# Substitutions in a minibinder against a MADF domain-containing protein

The binder covered a largely helical surface of a MADF domain-containing protein from ladybird beetles (Coccinellidae), where nonpolar side chains lay among polar and charged ones, several of them acidic.

Target sequence: MELNGKQVLVLIDLYQERRLLWDSSDSQHKLKNQRHDSLTEIAVSFEVDKNEIERKWKNFTSHFWREKKKEAETKRTWSGADEPYVSKWFAYQPINFLGDKNKPSKTQDSTKRK

Starting sequence of the 74-residue minibinder: SLEEEKARLTIEANSLLIRALDAIDEGSPEVYTIISRIRSIIRRLEELGDEEAAGRLMKKLSVVGMEKAEKEAQ

Backbone model:
């Protein structure tokens, strides 16, 4: 399956909408049936096999973490370089939720009852 | 059931979004029919009370509309 750049952005957006697929703190993250159903919805939309969607996502997440590592390394330069690394990958900003948002503000509060 | 109808409409609308992007690349006039169909699905989801699904689809549709306008300006 070959996707144009805008279709790649649709795929990323469909994953973002389904927190259980990417947020390891989500209560459904390890539930095989729930993951299967969510991935199937995406795969049906793209008219491809679920395994193909997972393969593309794995490639995108690997690419994201490589770009994120480059960014982090330039922020730690002891020389105080004025030109930090900025990713040129068009999907970096759309997929950045993998690195920035991992705290829901609501139901993880342990003060409710011990 | 109502929940099954909402899910089916959302899947159809997302599939149509993907097809619309192909139609834009190909210069096919089908893009106009596809966009009209997506808008019909969005209205149906609003009628069924699924404002969140409708809003998400409206956002994606606006991106498709911008892509279509950009392609036509070339």
């Amino acid at each position: 399956m070959e996707l144009n750049g805008k279709q790649v952005l649709v795929l990323i957006d469909l994953y973002q909408e389904r927190r259980l697929l990417w947020d390891s703190s989500d209560s459904q993250h390890k539930l095989k049936n729930q993951r299967h159903d969510s991935l199937t919805e995406i795969a049906v939309s793209f008219e491809v096999d679920k395994n193909e969607i997972e393969r593309k996502w794995k490639n995108f997440t690997s690419h994201f973490w490589r770009e994120k590592k480059k960014e982090a390394e330039t922020k730690r330069t002891w020389s105080g370089a004025d030109e930090p690394y900025v990713s040129k990958w068009f999907a970096y900003q759309p997929i950045n939720f993998l690195g920035d948002k991992n705290k829901p503000s609501k139901t993880q509060d342990s003060t409710k009852r011990k | 059931s109502l929940e099954e109808e909402k899910a089916r409409l959302t899947i159809e609308a997302n599939s149509l979004l993907i097809r619309a992007l192909d139609a834009i690349d190909e210069g096919s006039p089908e893009v106009y029919t596809i966009i009209s169909r997506i808008r019909s699905i969005i209205r149906r989801l609003e009628e069924l009370g699924d404002e969140e699904a409708a809003g998400r689809l409206m956002k994606k549709l606006s991106v498709v509309g911008m892509e279509k306008a950009e392609k036509e300006a070339q």

All structures and outcomes were computed predictions, not measurements.

On binder helix 1, Ile11, Ser15 and Ile18 lay along target Glu41, Val44, Ser45 and Phe46, while Leu21, Asp22 and Asp25 faced target Asn4, Lys6 and Gln7. On helix 3, Arg56 and Lys60 faced the acidic patch of target Asp13 and Glu17, and Glu67 touched target Lys6. Each variant was built on and compared with the template, the best design up to that point.

## 1. p.Ile11Asn

This substitution was predicted to be severely damaging. Binder Ile11 had rested against target Glu41 and Val44, and with asparagine no reliable complex was modelled. A polar amide probably covered the valine poorly.

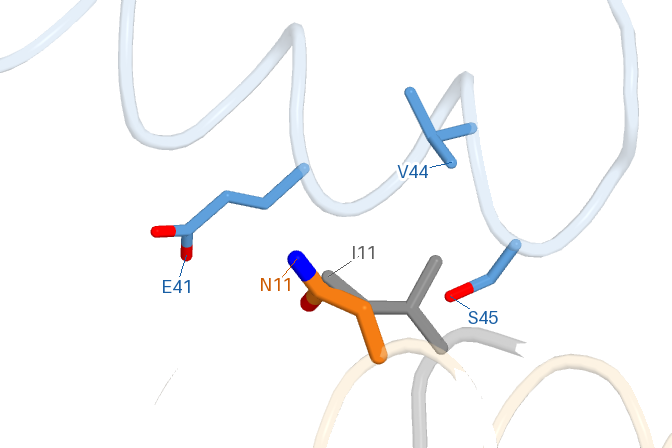
The p.Ile11Asn site, with the old side chain in gray, the new one in orange, and target Glu41, Val44 and Ser45 in blue. In every panel, a dashed line is a polar contact in that particular model; only those that persist from model to model count as bonds in the text.

## 2. p.Ile18Ser

The variant was expected to be a much weaker binder. Binder Ile18 had nestled against target Gln7, Ser45 and Phe46, with a backbone hydrogen bond to Gln7. The serine variant could not be placed with confidence, plausibly because its small polar side chain left this patch uncovered.

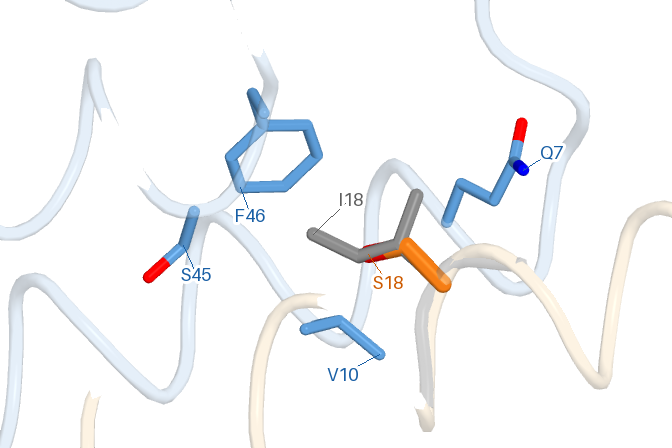
The p.Ile18Ser variant laid onto the template's pose, near target Gln7, Val10, Ser45 and Phe46.

## 3. p.Ile18Leu

Leucine here was predicted to be damaging. It kept the hydrogen bond and the packing with target Gln7 and Phe46, but touched Val10 instead of Ser45. Since leucine and isoleucine are isomers, shape seemed to matter as well as hydrophobicity.

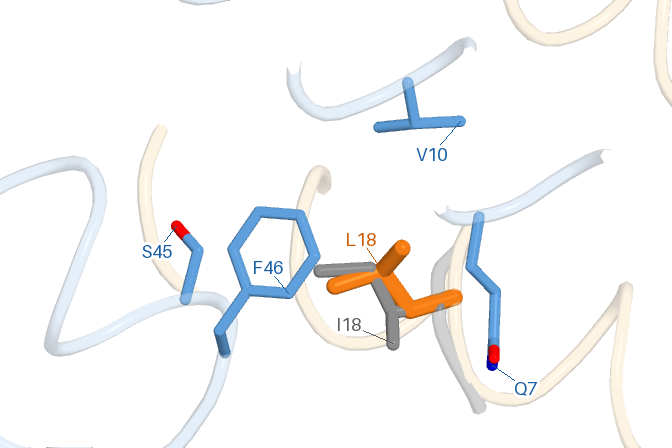
The p.Ile18Leu site with target Gln7, Val10, Ser45 and Phe46.

## 4. p.Leu21Tyr

This substitution was predicted to be strongly advantageous, and the variant became the template. Binder Leu21 had contacted target Lys6 and Gln7, and tyrosine extended this to Val10, its broad ring presumably covering more nonpolar surface. Elsewhere, binder Ser15 gained a hydrogen bond to the backbone of target Ser45, and salt bridges joined binder Arg56 to target Glu17 and binder Glu67 to target Lys6.

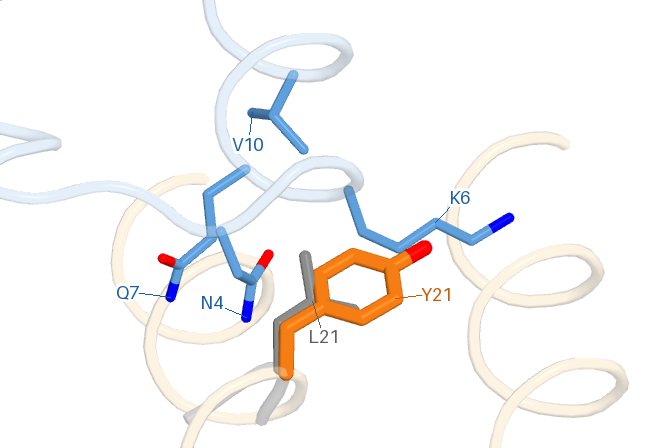
The p.Leu21Tyr site with target Asn4, Lys6, Gln7 and Val10.

## 5. p.Ile11His/p.Ser15Asn

The pair was predicted to be highly damaging. It altered both the binder residue lying against target Glu41 and Val44 and the one bonded to target Ser45, and no dependable binding mode emerged. Either lost nonpolar packing or crowding at position 15 could have been responsible.

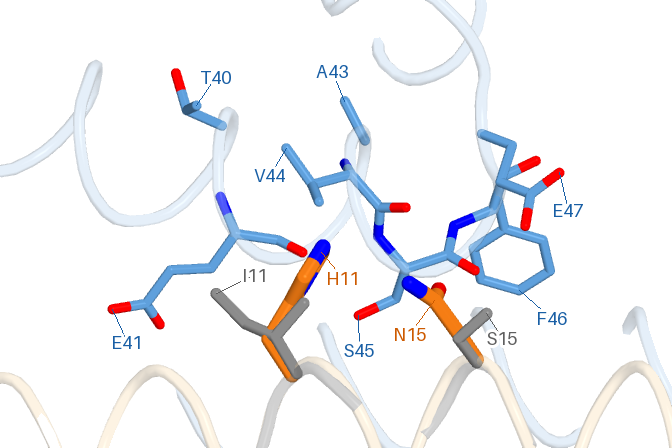
The p.Ile11His/p.Ser15Asn variant laid onto the template's pose, near target Glu41, Val44, Ser45 and Glu47.

## 6. p.Ser15Gly

This variant was expected to be a stronger binder and became the template. Glycine gave up serine's hydrogen bond and only grazed target Ser45, but binder Ile11 gained a backbone hydrogen bond to that residue. Removing the side chain may have let the helices settle closer together.

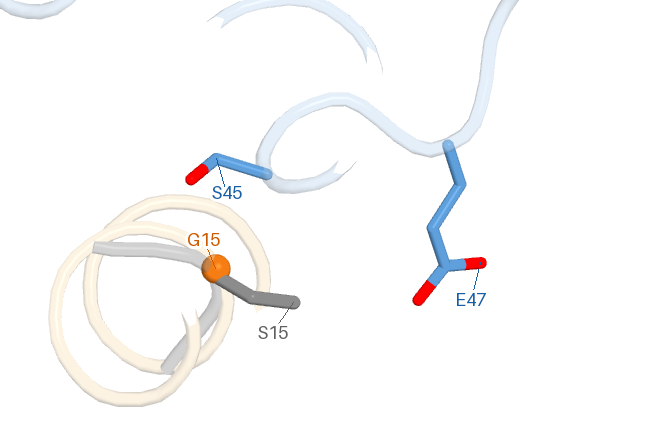
The p.Ser15Gly site with target Ser45 and Glu47.

## 7. p.Lys60Arg

Arginine was predicted to be tolerated, with no clear change, and was not retained. In this template, binder Lys60 formed a salt bridge with target Glu17, and arginine reached Asp13 as well. Meanwhile, binder Ile18 lost a contact it had acquired with target Val10, perhaps offsetting the gain.

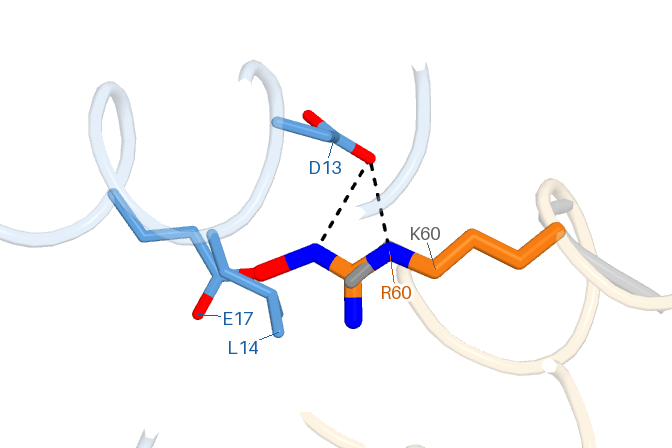
The p.Lys60Arg site with target Asp13, Leu14 and Glu17.

## 8. p.Lys60Met

Methionine was predicted to be severely damaging, and the binder's placement became uncertain. It approaches lysine in length but cannot form the salt bridge to target Glu17. Together with the tolerance of arginine, this suggested a need for positive charge.

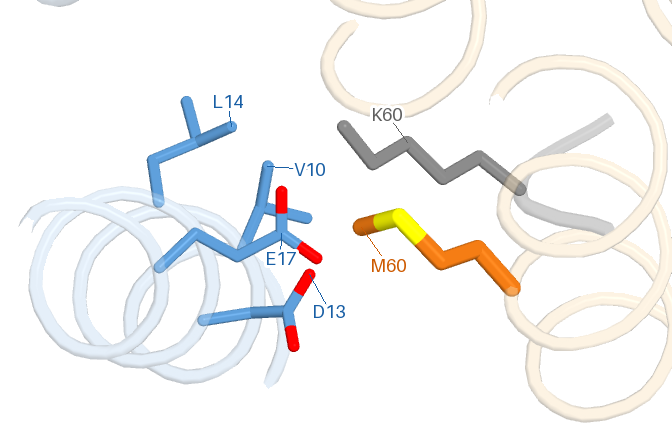
The p.Lys60Met site with target Val10, Asp13, Leu14 and Glu17.

## 9. p.Ile18Gln/p.Glu67Thr

A much weaker binder was expected from this pair, which yielded no reliable complex. Binder Ile18 had covered target Gln7, Val10, Ser45 and Phe46, and binder Glu67 had leaned on target Lys6. Harm from a polar residue at position 18 would match the serine result, although the substitutions were not separated.

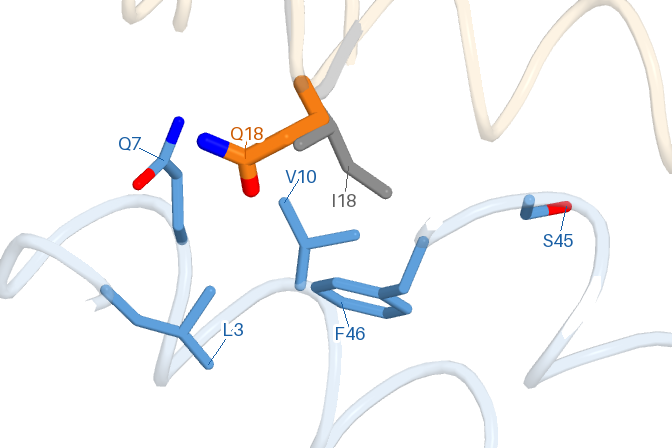
The p.Ile18Gln site, with the variant laid onto the template's pose, near target Gln7, Val10, Ser45 and Phe46.

## 10. p.Ile11Thr

Threonine was predicted to be tolerated but offered no advantage, so Ile11 stayed. It lost contact with target Glu41 but kept the packing against Val44 and the backbone bond to Ser45, while binder Lys60 gained a salt bridge to target Asp13. Unlike asparagine, threonine shares isoleucine's β-branch and a methyl group, which may have sufficed against the valine.

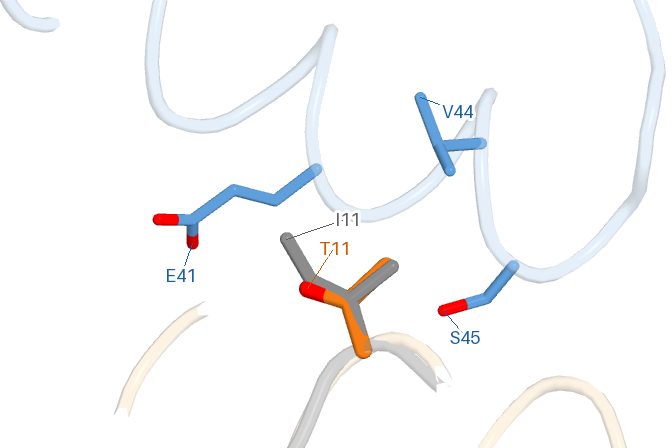
The p.Ile11Thr site with target Glu41, Val44 and Ser45.

## 11. p.Ile11Gln/p.Arg19His

Together these were predicted to be highly damaging. Binder Gln11 kept the same partners as threonine had, while His19 replaced arginine's salt bridge to target Glu47 with a hydrogen bond. Binder Ile18 also left target Val10, and binder Lys60 came against target Asp13. Lost branching or lost charge may have contributed, but the contacts did not readily explain so large a decline.

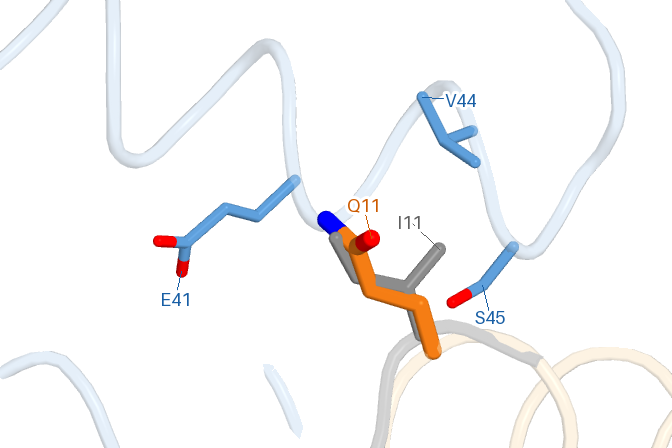
The p.Ile11Gln site with target Glu41, Val44 and Ser45.

## 12. p.Arg19Tyr

The variant was expected to be a weaker binder. Tyrosine lay against target Glu47 and hydrogen-bonded to it, but the salt bridge disappeared, as did the contact of binder Ile18 with target Val10. A neutral partner apparently suited this carboxylate less than a positive one.

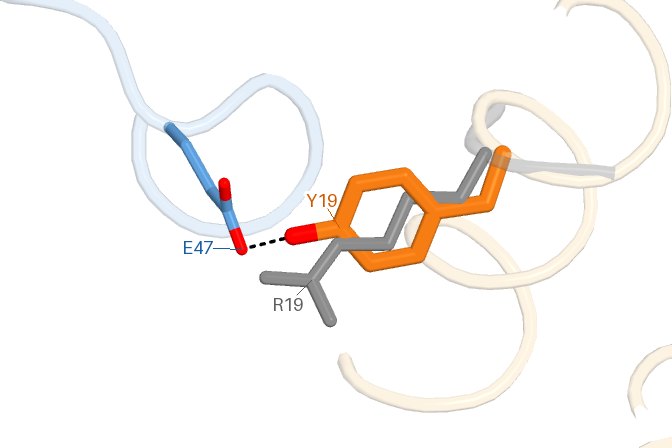
The p.Arg19Tyr site with target Glu47.

## 13. p.Ile18Trp/p.Asp22Gln

This combination was predicted to be severely damaging and left the binding mode unresolved. Tryptophan may have been too bulky for the space between target Val10 and Phe46, or glutamine may have disrupted the hydrogen bond between binder Asp22 and target Gln7. Neither was tested alone.

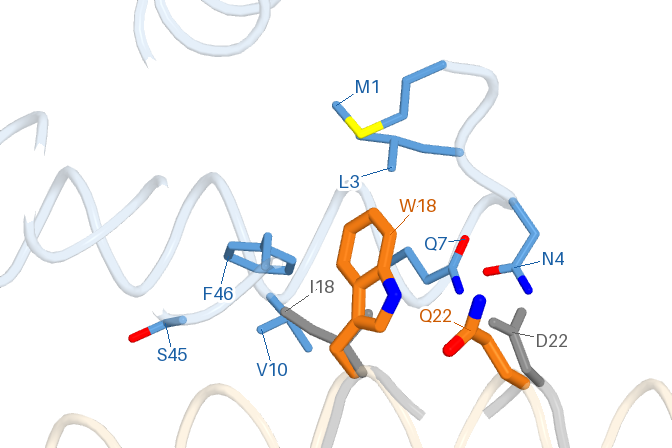
The p.Ile18Trp/p.Asp22Gln sites with target Asn4, Gln7, Val10, Ser45 and Phe46.

## 14. p.Leu17Ile/p.Asp22Thr

The pair was predicted to be advantageous, and both substitutions entered the template. Binder Leu17 had made no consistent target contact, whereas isoleucine brushed target Val10. Binder Thr22 preserved the hydrogen bond to target Gln7 without a negative charge, and binder Lys60 gained a salt bridge to target Asp13. The benefit could not be assigned to either substitution.

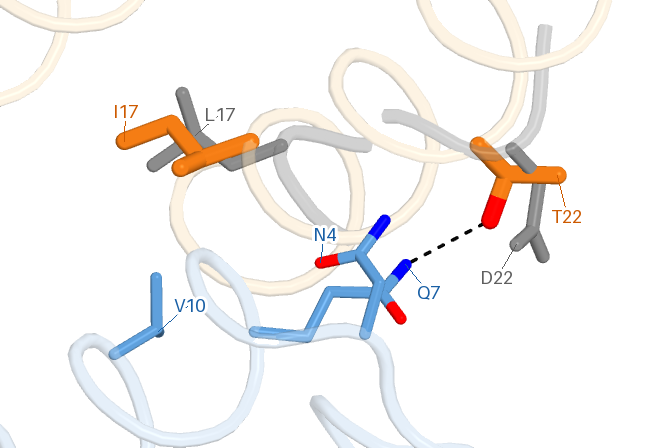
The p.Leu17Ile/p.Asp22Thr sites with target Asn4, Gln7 and Val10.

## 15. p.Ile11His/p.Tyr21Gln

This variant was expected to be a far weaker binder and could not be positioned reliably. Binder Ile11 had covered target Glu41 and Val44, and binder Tyr21 had spanned target Lys6, Gln7 and Val10. Packing probably suffered, though each substitution's share was unknown.

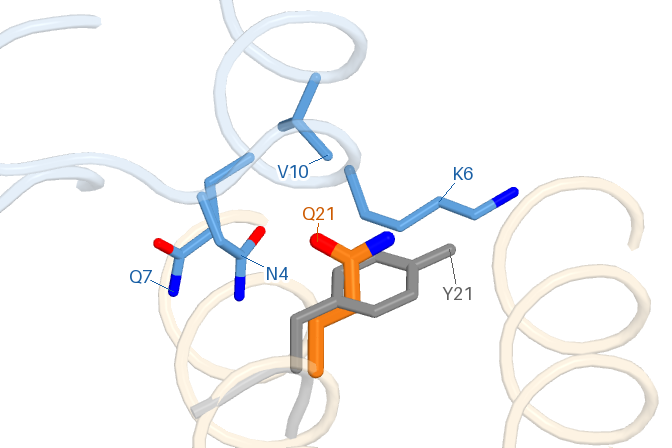
The p.Tyr21Gln site, with the variant laid onto the template's pose, near target Asn4, Lys6, Gln7 and Val10.

## 16. p.Ile18Tyr/p.Lys60Asp

These substitutions were predicted to be highly damaging, and no credible complex was obtained. Aspartate put a negative charge where binder Lys60 had paired with target Asp13 and Glu17, while tyrosine added bulk beside target Val10 and Phe46. Repulsion and crowding were both plausible.

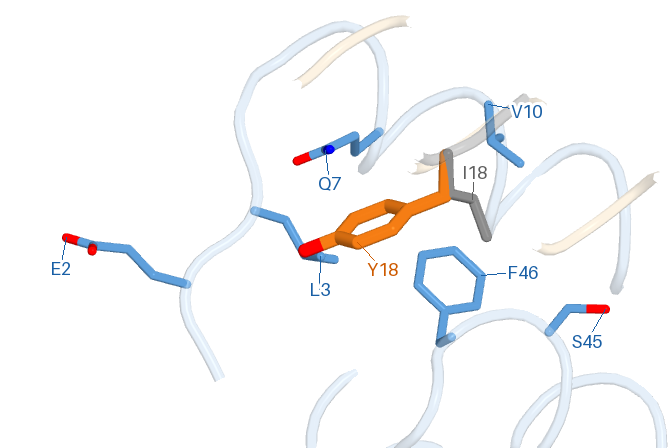
The p.Ile18Tyr site, with the variant laid onto the template's pose, near target Gln7, Val10, Ser45 and Phe46.

## 17. p.Asp25Pro

Proline was predicted to be tolerated, with little net change, and was not adopted. It lost aspartate's hydrogen bond to target Asn4 and made no lasting contact, but binder Tyr21 gained a backbone hydrogen bond to Asn4, possibly in compensation.

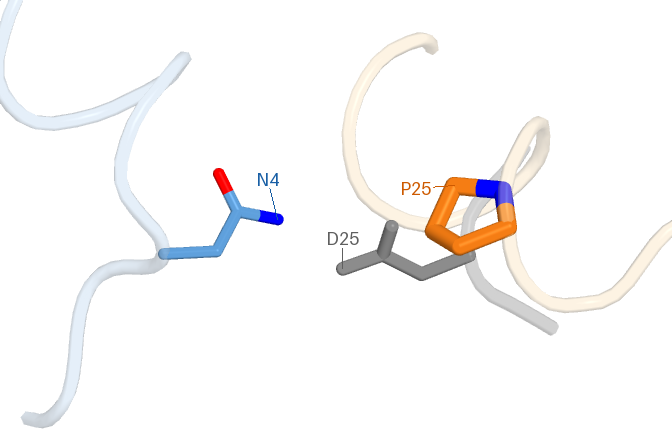
The p.Asp25Pro site with target Asn4.

## The resulting design and the target's preferences

The best design was variant 14, carrying p.Ser15Gly/p.Leu17Ile/p.Leu21Tyr/p.Asp22Thr. Its interface was modelled with confidence, and it was expected to be a much stronger binder than the starting design.

Final sequence: SLEEEKARLTIEANGLIIRAYTAIDEGSPEVYTIISRIRSIIRRLEELGDEEAAGRLMKKLSVVGMEKAEKEAQ

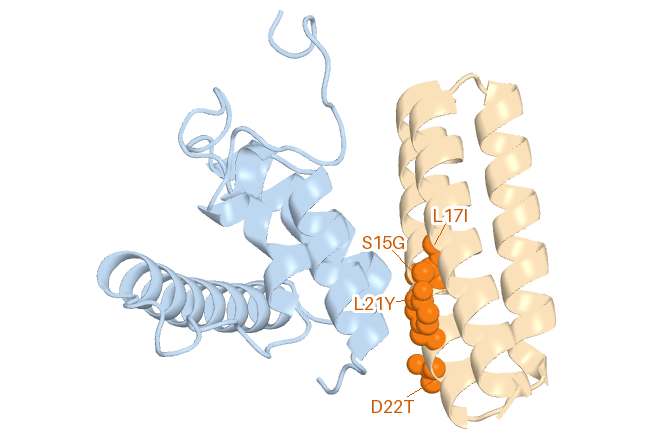
The final complex, with the target in pale blue, the binder in pale orange, and side chains that differ from the start as orange spheres.

The predictions favored a largely nonpolar ridge on binder helix 1: a β-branched residue at position 11 against target Val44, isoleucine at 18 against target Val10 and Phe46, and tyrosine at 21 across target Lys6, Gln7 and Val10. Glycine was preferred to serine at 15, and Ile17 and Thr22 were favored as a pair.

Around this ridge, the predictions favored positive charges opposite the target's acids, with lysine or arginine at 60 for Asp13 and Glu17, and arginine at 19 for Glu47. The side-chain hydrogen bond at 25 appeared dispensable. They disfavored asparagine at 11, serine or even leucine at 18, and loss of charge at 19 or 60. Large aromatics at 18 also fared poorly, though these were tested only alongside other substitutions.